# Editing a minibinder against a Bacillota phage protein

The most distinctive residue of this site was the target's N-terminal methionine, a flexible, hydrophobic side chain at the very start of the chain. The target was a phage protein from Bacillota, and the binder was a 69-residue minibinder. All structures and outcomes here were computed rather than measured, so real binding may differ.

Target sequence: MRIKNKKPYYLKRKTVIEDNEGGKYAGYLEEPIPIKANIAPASGKLQAEIYGERLNYILNMLYDENEVMTEGDGICVYVPKESKPDYKIISIKRYSHLVIELEKLL

Starting binder: QDEEEEREELEALAEEALAIARKRGLPDLYYYLYMMYQFAMNEDMGFEVADVKEEVRRILRELEEAEEQ

Modelled complex:
């Protein structure tokens, strides 16, 4: 099944960052992984019922290539590849294509 | 015209598949079907209507086979 209008985006793996005092925090690897996907705002009756007001912060992502996708990983959608991701993966449905939902990070 | 007919055919197939998924309590399949249909109807992004029609037909065949056991 063909995905229309694929564009380049950058994936950053979720990781645990350890500070000098032994504290551990969630973060992202700096290495940007180039991916091609179709990303668009979430909309429609079903997602509106699921997310309510949060729908304004949800994007849908369609992906059919070979990079591994994991919940919690970051995507640079509207920010450059050098930046901290502006969205995170919150849902992955693994059919013939990956149907992914992204939520805006703070 | 041909594109409008294609969309009407997909709408009918999707409506049937969605009803079956709901009746059998298959929320993950219901979500997938709904999202596939929604993206097929989007002219600028998502999937081609013809491709989604074939996908929905395949799913309907699988649902019918499972019912027959």
């Amino acid at each position: 099944m063909r995905i229309k209008n694929k564009k380049p985006y950058y994936l950053k793996r979720k990781t645990v960052i350890e500070d000098n005092e032994g504290g551990k925090y969630a973060g992202y690897l700096e290495e940007p992984i180039p991916i091609k996907a179709n990303i668009a705002p979430a909309s429609g009756k079903l997602q509106a019922e699921i997310y309510g007001e949060r729908l304004n912060y949800i994007l849908n992502m369609l992906y059919d290539e070979n990079e591994v996708m994991t919940e919690g990983d970051g995507i640079c959608v509207y920010v450059p590849k050098e930046s901290k991701p502006d969205y995170k993966i919150i849902s992955i449905k693994r059919y013939s294509h990956l149907v992914i939902e992204l939520e805006k990070l703070l | 015209q041909d594109e409008e007919e294609e969309r009407e055919e997909l709408e009918a197939l999707a409506e049937e598949a969605l009803a079956i998924a709901r009746k059998r309590g298959l929320p993950d399949l219901y979500y997938y079907l709904y999202m596939m249909y929604q993206f097929a109807m989007n002219e600028d992004m998502g999937f081609e209507v013809a491709d989604v029609k074939e996908e929905v037909r395949r799913i309907l065949r699988e649902l019918e086979e499972a019912e027959e056991q």

At the start, the binder's second helix lay across target residues including Leu46, Tyr95 and Val99. The following loop ran beside the target's N-terminal segment, and the third helix met target Met1 and Arg2. Each mutant was made from, and compared with, the best binder so far, called the parent sequence.

## p.Leu29Gly, p.Asn42Glu and p.Glu48Phe

In silico, affinity declined relative to the parent sequence with p.Leu29Gly, p.Asn42Glu and p.Glu48Phe. Binder Leu29 had grazed target Tyr95, while loop residues Asn42 and Glu48 had both contacted target Lys4, with Glu48 also against target Arg2. The mutant could not be placed reliably. Glycine may have weakened the helix, or phenylalanine may have suited the basic neighbours poorly, but the effects could not be separated.

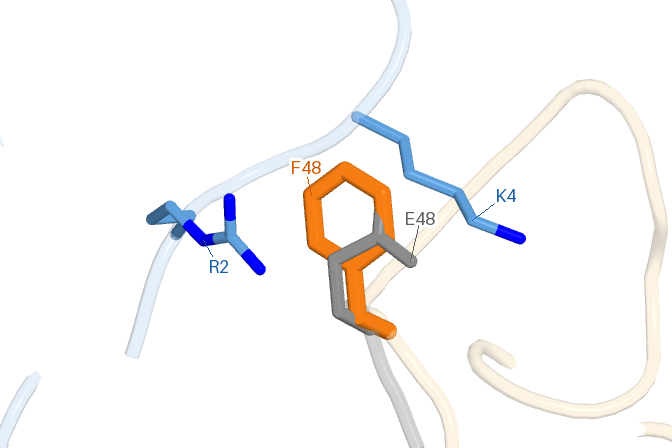
Binder p.Glu48Phe beside target Arg2 and Lys4, with the old side chain gray, the new one orange and target residues blue. Only one of the repeated predictions is pictured each time, with dashes for its possible hydrogen bonds; only those that persist from model to model count as bonds in the text.

## p.Gly46Leu

The binder with p.Gly46Leu was a weaker predicted hit than the parent sequence. Loop residue Gly46 had made a backbone-to-backbone hydrogen bond with target Lys4, and no trustworthy complex emerged with leucine. Glycine allows close approach and unusual backbone angles, either of which this loop may have needed.

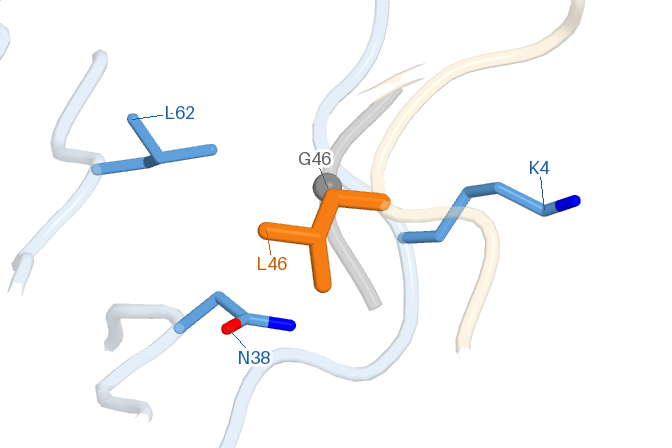
Binder p.Gly46Leu with target Lys4, Asn38 and Leu62.

## p.Tyr32Phe

The modelled complex suggested that p.Tyr32Phe left binding about unchanged. On the second helix, Tyr32 had rested against target Tyr95 and Val99. Phenylalanine kept only the Tyr95 contact, so the hydroxyl appeared dispensable.

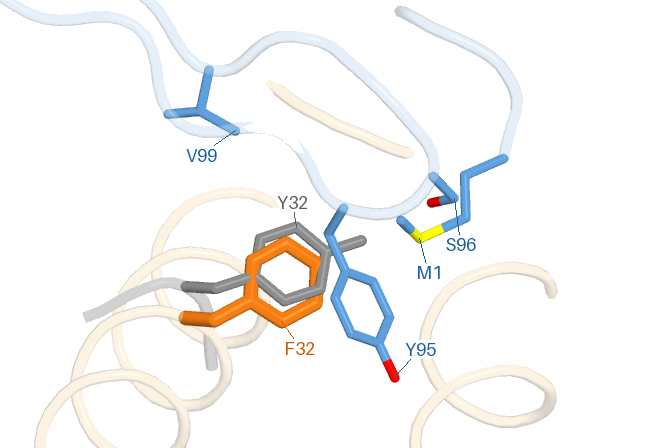
Binder p.Tyr32Phe with target Met1, Tyr95, Ser96 and Val99.

## p.Tyr32Gly

For p.Tyr32Gly, the predicted outcome was essentially no change in target engagement. Glycine only brushed target Tyr95, so even the ring apparently contributed little. A large side chain can sit in an interface without carrying it. Neither edit at this position was kept.

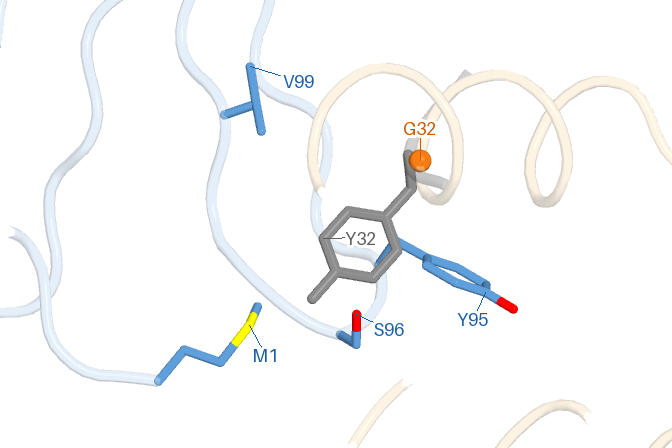
Binder p.Tyr32Gly with target Met1, Tyr95, Ser96 and Val99.

## p.Ile20Leu

The p.Ile20Leu mutant was classed as affinity-neutral in the prediction. Neither side chain at this first-helix position made lasting contact with the target, and the binder seemed to tolerate swapping these hydrophobic isomers. The parent sequence stayed as it was.

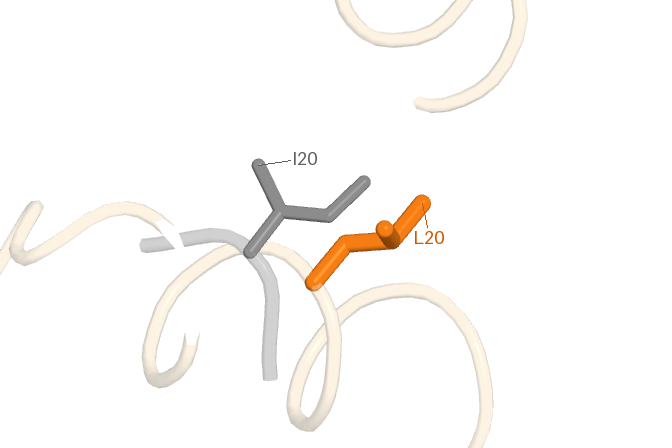
Binder p.Ile20Leu, with no target residue near enough to draw.

## p.Tyr34Trp

The computed affinity of the p.Tyr34Trp mutant was on par with the parent sequence. Both rings reached from the second helix to target Leu46, so the larger one found no new partner. Binder Phe47 gained a backbone hydrogen bond to target Lys4 without evident benefit, and the edit was dropped.

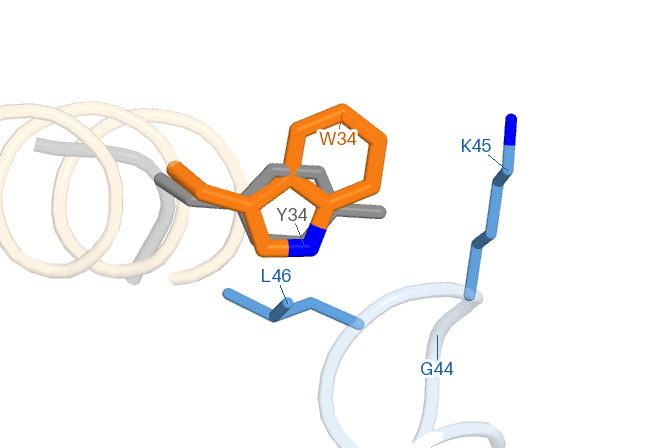
Binder p.Tyr34Trp with target Gly44, Lys45 and Leu46.

## p.Tyr30Phe, p.Met35Lys and p.Gln38Arg

With p.Tyr30Phe, p.Met35Lys and p.Gln38Arg, the binder was predicted to be a weaker hit. These second-helix positions had contacted target Leu46, Gln47 and the Ser43 backbone, respectively. No dependable arrangement was found for the mutant. Bringing positive charges into the interface may have carried a desolvation cost, though no single edit could be blamed.

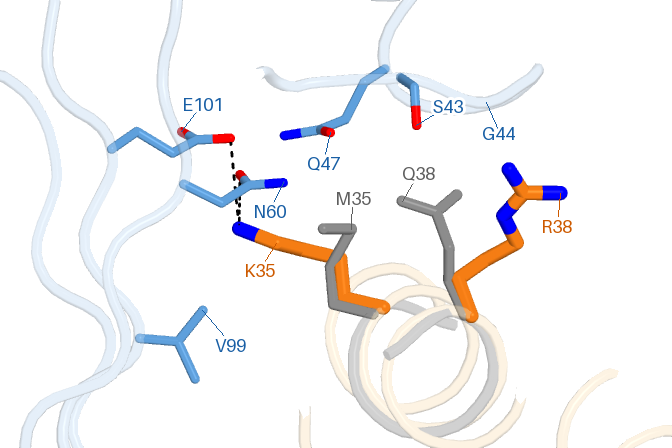
Binder p.Met35Lys and p.Gln38Arg with target Ser43, Gln47, Asn60, Val99 and Glu101.

## p.Phe47Tyr

Modelling suggested that p.Phe47Tyr tightened binding greatly. Loop residue Phe47 had nestled among target Met1, Arg2, Ile3, Leu62 and His97. Tyrosine kept that packing except at Arg2 and added a hydrogen bond to His97. The likely explanation was that the ring still fitted the hydrophobic surface while its hydroxyl satisfied a polar neighbour. This mutant became the parent sequence.

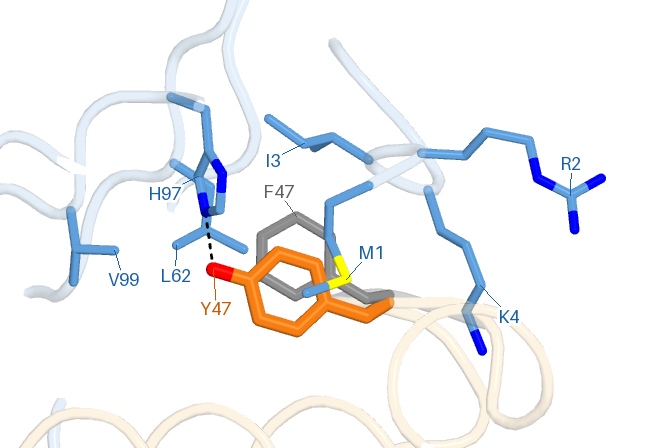
Binder p.Phe47Tyr with target Met1, Arg2, Ile3, Leu62 and His97.

## p.Tyr31Met

The expected outcome of p.Tyr31Met was a large loss of engagement. From the second helix, Tyr31 had lain against target Leu46, Ile50 and Lys93 and hydrogen-bonded to target Glu101. Methionine retained only Leu46, while binder Met35 shifted from target Gln47 to Val99. A flexible hydrophobic chain apparently could not replace a broad ring with a polar tip.

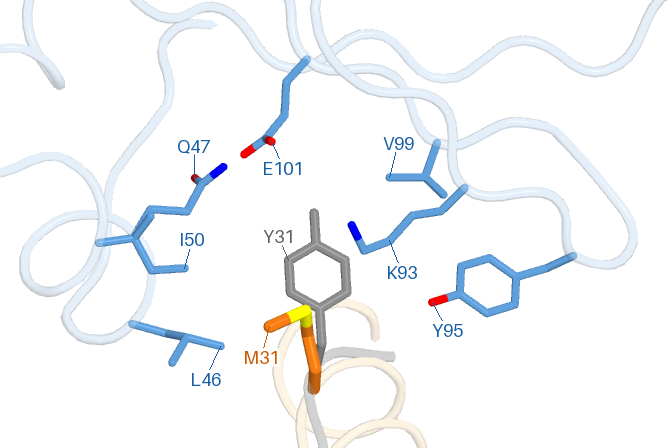
Binder p.Tyr31Met with target Leu46, Ile50, Lys93 and Glu101.

## p.Met36Ile

The prediction classed p.Met36Ile as strongly affinity-reducing. Both residues at this second-helix position touched target Met1, and binder Met45 even gained packing against target Asn60 and Leu62, so the contacts did not explain the loss. Isoleucine branches close to the backbone and may have fitted the helix less comfortably.

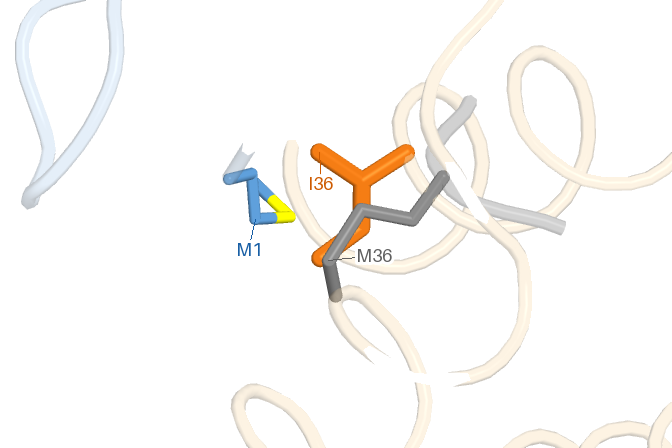
Binder p.Met36Ile beside target Met1.

## p.Tyr31Met, p.Asn42Gly and p.Tyr47Phe

In silico, combining p.Tyr31Met, p.Asn42Gly and p.Tyr47Phe sent affinity far below that of the parent sequence. No reliable binding mode remained. The mutant lacked the hydroxyls that had reached target Glu101 and His97, and single edits had already favoured tyrosine at both binder positions. The effect of replacing binder Asn42, whose backbone had bonded to target Lys4, stayed unknown.

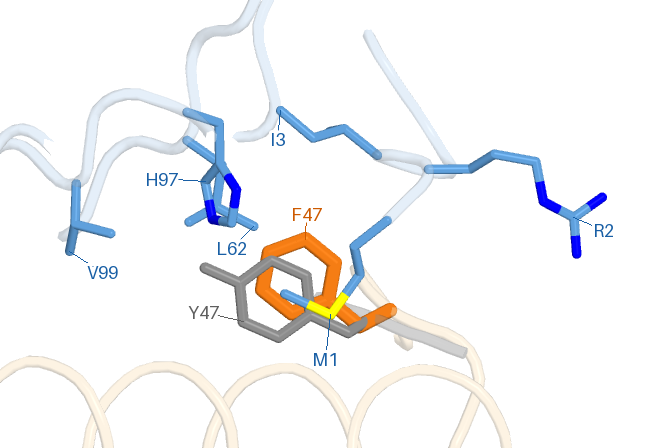
Binder p.Tyr47Phe with target Met1, Ile3, Leu62 and His97.

## p.Tyr30Ala

The binder carrying p.Tyr30Ala was a weaker computed hit. Second-helix Tyr30 had only skimmed target Leu46, and alanine made no persistent contact. The binder's loop also lost contacts with target Ile3, Lys4 and Asn38, although binder Asp28 gained a backbone hydrogen bond to target Tyr95. The ring may have helped seat the binder more than its light contact implied.

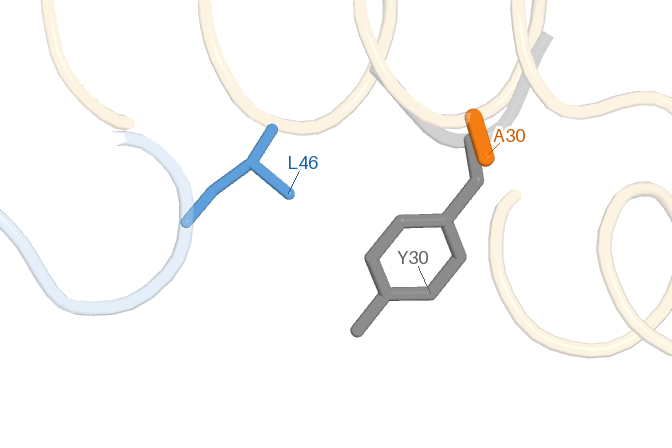
Binder p.Tyr30Ala beside target Leu46.

## p.Glu43Asp

The modelled complex indicated that p.Glu43Asp did not appreciably change binding. In the loop, Glu43's backbone hydrogen bond to target Lys4 gave way to glancing contacts with target Lys4 and Asn5, and binder Tyr47 lost touch with target Ile3. Neither lost contact seemed essential. The edit was not carried forward.

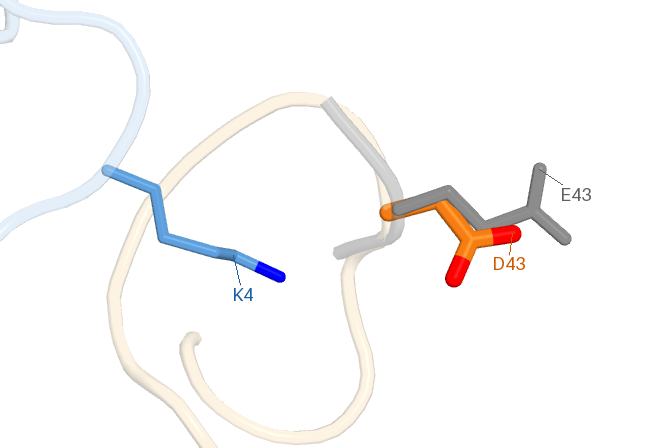
Binder p.Glu43Asp beside target Lys4.

## p.Met45Gly

Predicted engagement was about the same after p.Met45Gly. Loop residue Met45 had covered target Asn38 and Ala40, whereas glycine made a backbone hydrogen bond to target Asn5. Neighbouring loop contacts were lost, but binder Glu48 gained a salt bridge with target Lys4 and binder Asp28 a backbone bond to target Tyr95. The changes plausibly cancelled, and methionine stayed.

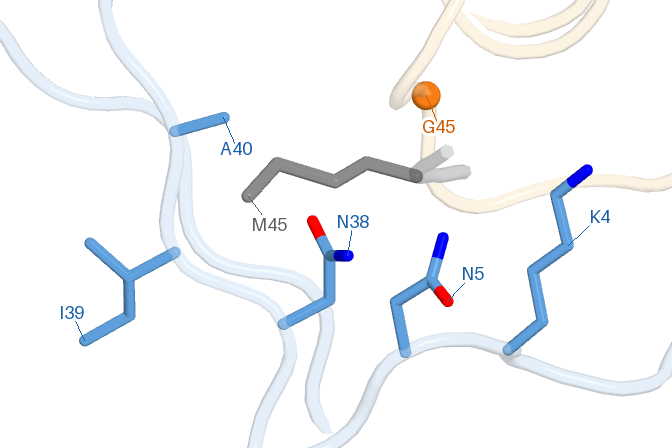
Binder p.Met45Gly with target Lys4, Asn5, Asn38 and Ala40.

## p.Tyr34His, p.Met35Ile and p.Asp44Ala

Together, p.Tyr34His, p.Met35Ile and p.Asp44Ala were predicted to be strongly affinity-enhancing. On the second helix, Tyr34 had touched target Leu46 and bonded to the target's Lys45 backbone. Histidine lay against target Gly44, Leu46 and Gln47 and hydrogen-bonded to Gln47 and the Ser43 backbone. Its compact ring can both donate and accept hydrogen bonds, which may have suited this polar edge.

Binder position 35 exchanged target Gln47 for Val99, a natural partner for isoleucine, and the backbone bond from loop position 44 moved from target Asn5 to Asn38. Binder Tyr31 also gained packing against target Tyr95 and Val99, while binder Gln38, Asn42 and Met45 gave up contacts. No edit could take individual credit, and all three entered the parent sequence.

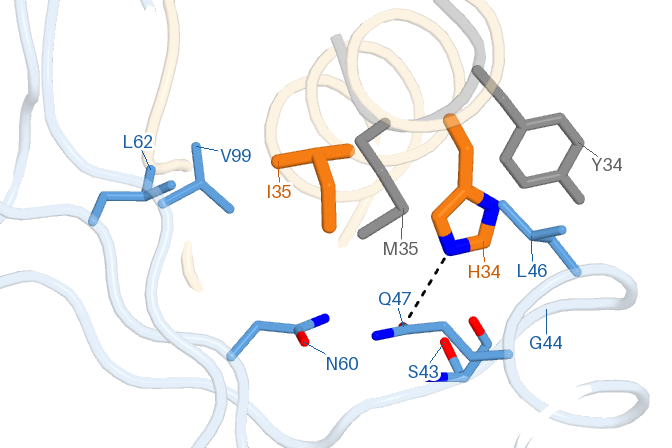
Binder p.Tyr34His and p.Met35Ile with target Ser43, Gly44, Leu46, Gln47 and Val99.

## p.Tyr30Gly, p.His34Tyr and p.Tyr47Leu

Computed affinity fell steeply with p.Tyr30Gly, p.His34Tyr and p.Tyr47Leu. Glycine lost target Leu46, tyrosine lacked histidine's hydrogen bonds to target Ser43 and Gln47, and leucine touched target Met1, Ile3 and Leu62 but not His97. The missing polar contacts were a plausible cause, as was putting glycine in a helix.

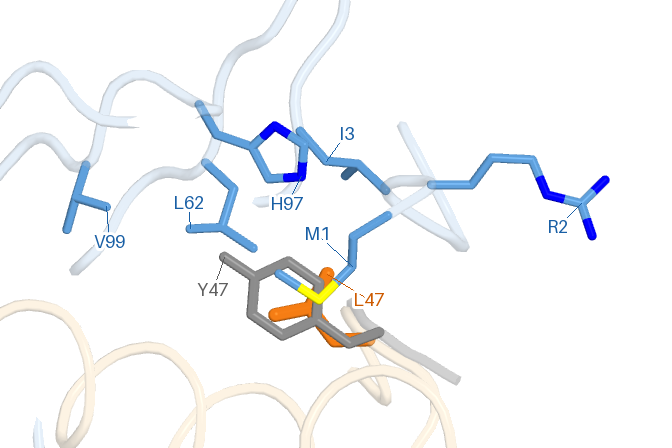
Binder p.Tyr47Leu with target Met1, Ile3, Leu62 and His97.

## p.Tyr47Phe

The binder with p.Tyr47Phe alone was a far weaker predicted hit. Phenylalanine packed broadly against target Met1, Arg2, Ile3, Leu62 and His97 but made no hydrogen bond to His97. Binder Asp51 also lost its salt bridge with target Arg2. This reversal supported the hydroxyl's importance in a second sequence background.

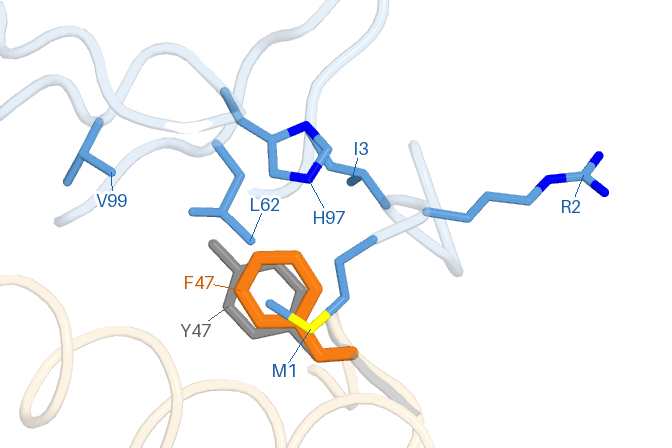
Binder p.Tyr47Phe with target Met1, Arg2, Leu62 and His97.

## p.Leu18Ile

The model suggested that p.Leu18Ile loosened binding considerably. Neither residue at this first-helix position held a target contact, yet binder Tyr31 lost target Tyr95, and binder His34 lost target Ser43 and Gly44. Altered packing within the binder may have displaced the second helix, although direct contacts offered no explanation.

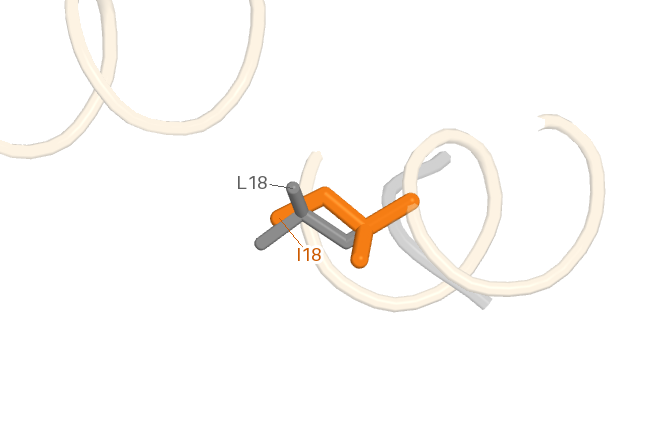
Binder p.Leu18Ile, with no target residue within drawing distance.

## p.Met36Ile in the updated parent sequence

Here the expected outcome of p.Met36Ile was again a large loss of engagement. Contact with target Met1 persisted, and binder Ala44 gained a backbone bond to target Asn5. However, binder Asp28 and Tyr31 lost target Tyr95, and binder Tyr32 lost target His97. Similar losses with different contact changes hinted that side-chain shape mattered here beyond simply reaching the target.

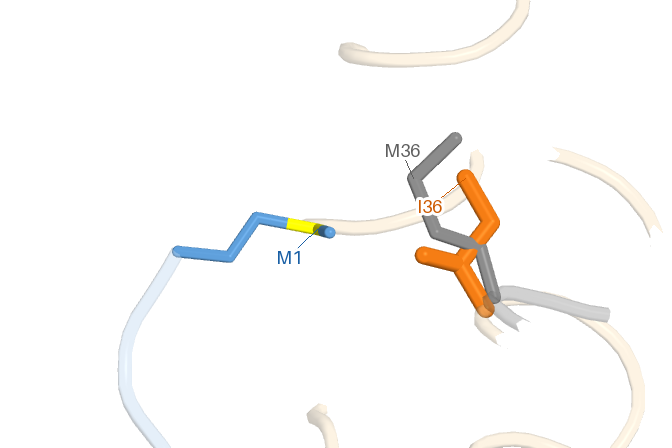
Binder p.Met36Ile next to target Met1.

## The resulting design and what this target wanted

The best design overall carried p.Tyr34His, p.Met35Ile, p.Asp44Ala and p.Phe47Tyr. It was predicted to bind far better than the starting binder, with a confidently modelled interface.

Final binder: QDEEEEREELEALAEEALAIARKRGLPDLYYYLHIMYQFAMNEAMGYEVADVKEEVRRILRELEEAEEQ

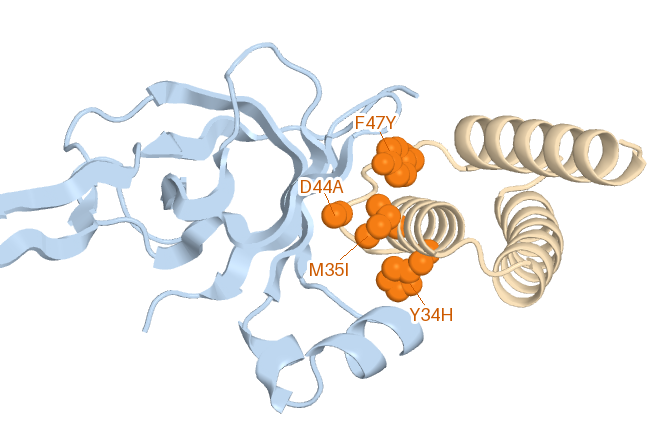
The whole final complex, with the target pale blue, the binder pale orange and side chains that differ from the start as orange spheres.

The predictions favoured rings that combined packing with a hydrogen bond. The clearest case was binder Tyr47, lying against target Met1 and Leu62 while bonding to His97. Binder Tyr31 did similar work against target Leu46, Lys93 and Glu101. Binder His34 near target Ser43 and Gln47, hydrophobic Ile35 against target Val99, and small Ala44 in the loop were favoured as a set.

Around these anchors, the predictions favoured keeping the binder's Gly46 for its backbone pairing with target Lys4, unbranched Met36 beside target Met1, the Tyr30 ring near target Leu46, and Leu18 away from the interface. Binder positions 20, 32, 43 and 45 tolerated the substitutions tried. The predictions argued against removing the anchoring tyrosines, adding bulk at binder position 46, placing isoleucine at 18 or 36 and, less certainly, introducing positive charges at 35 and 38.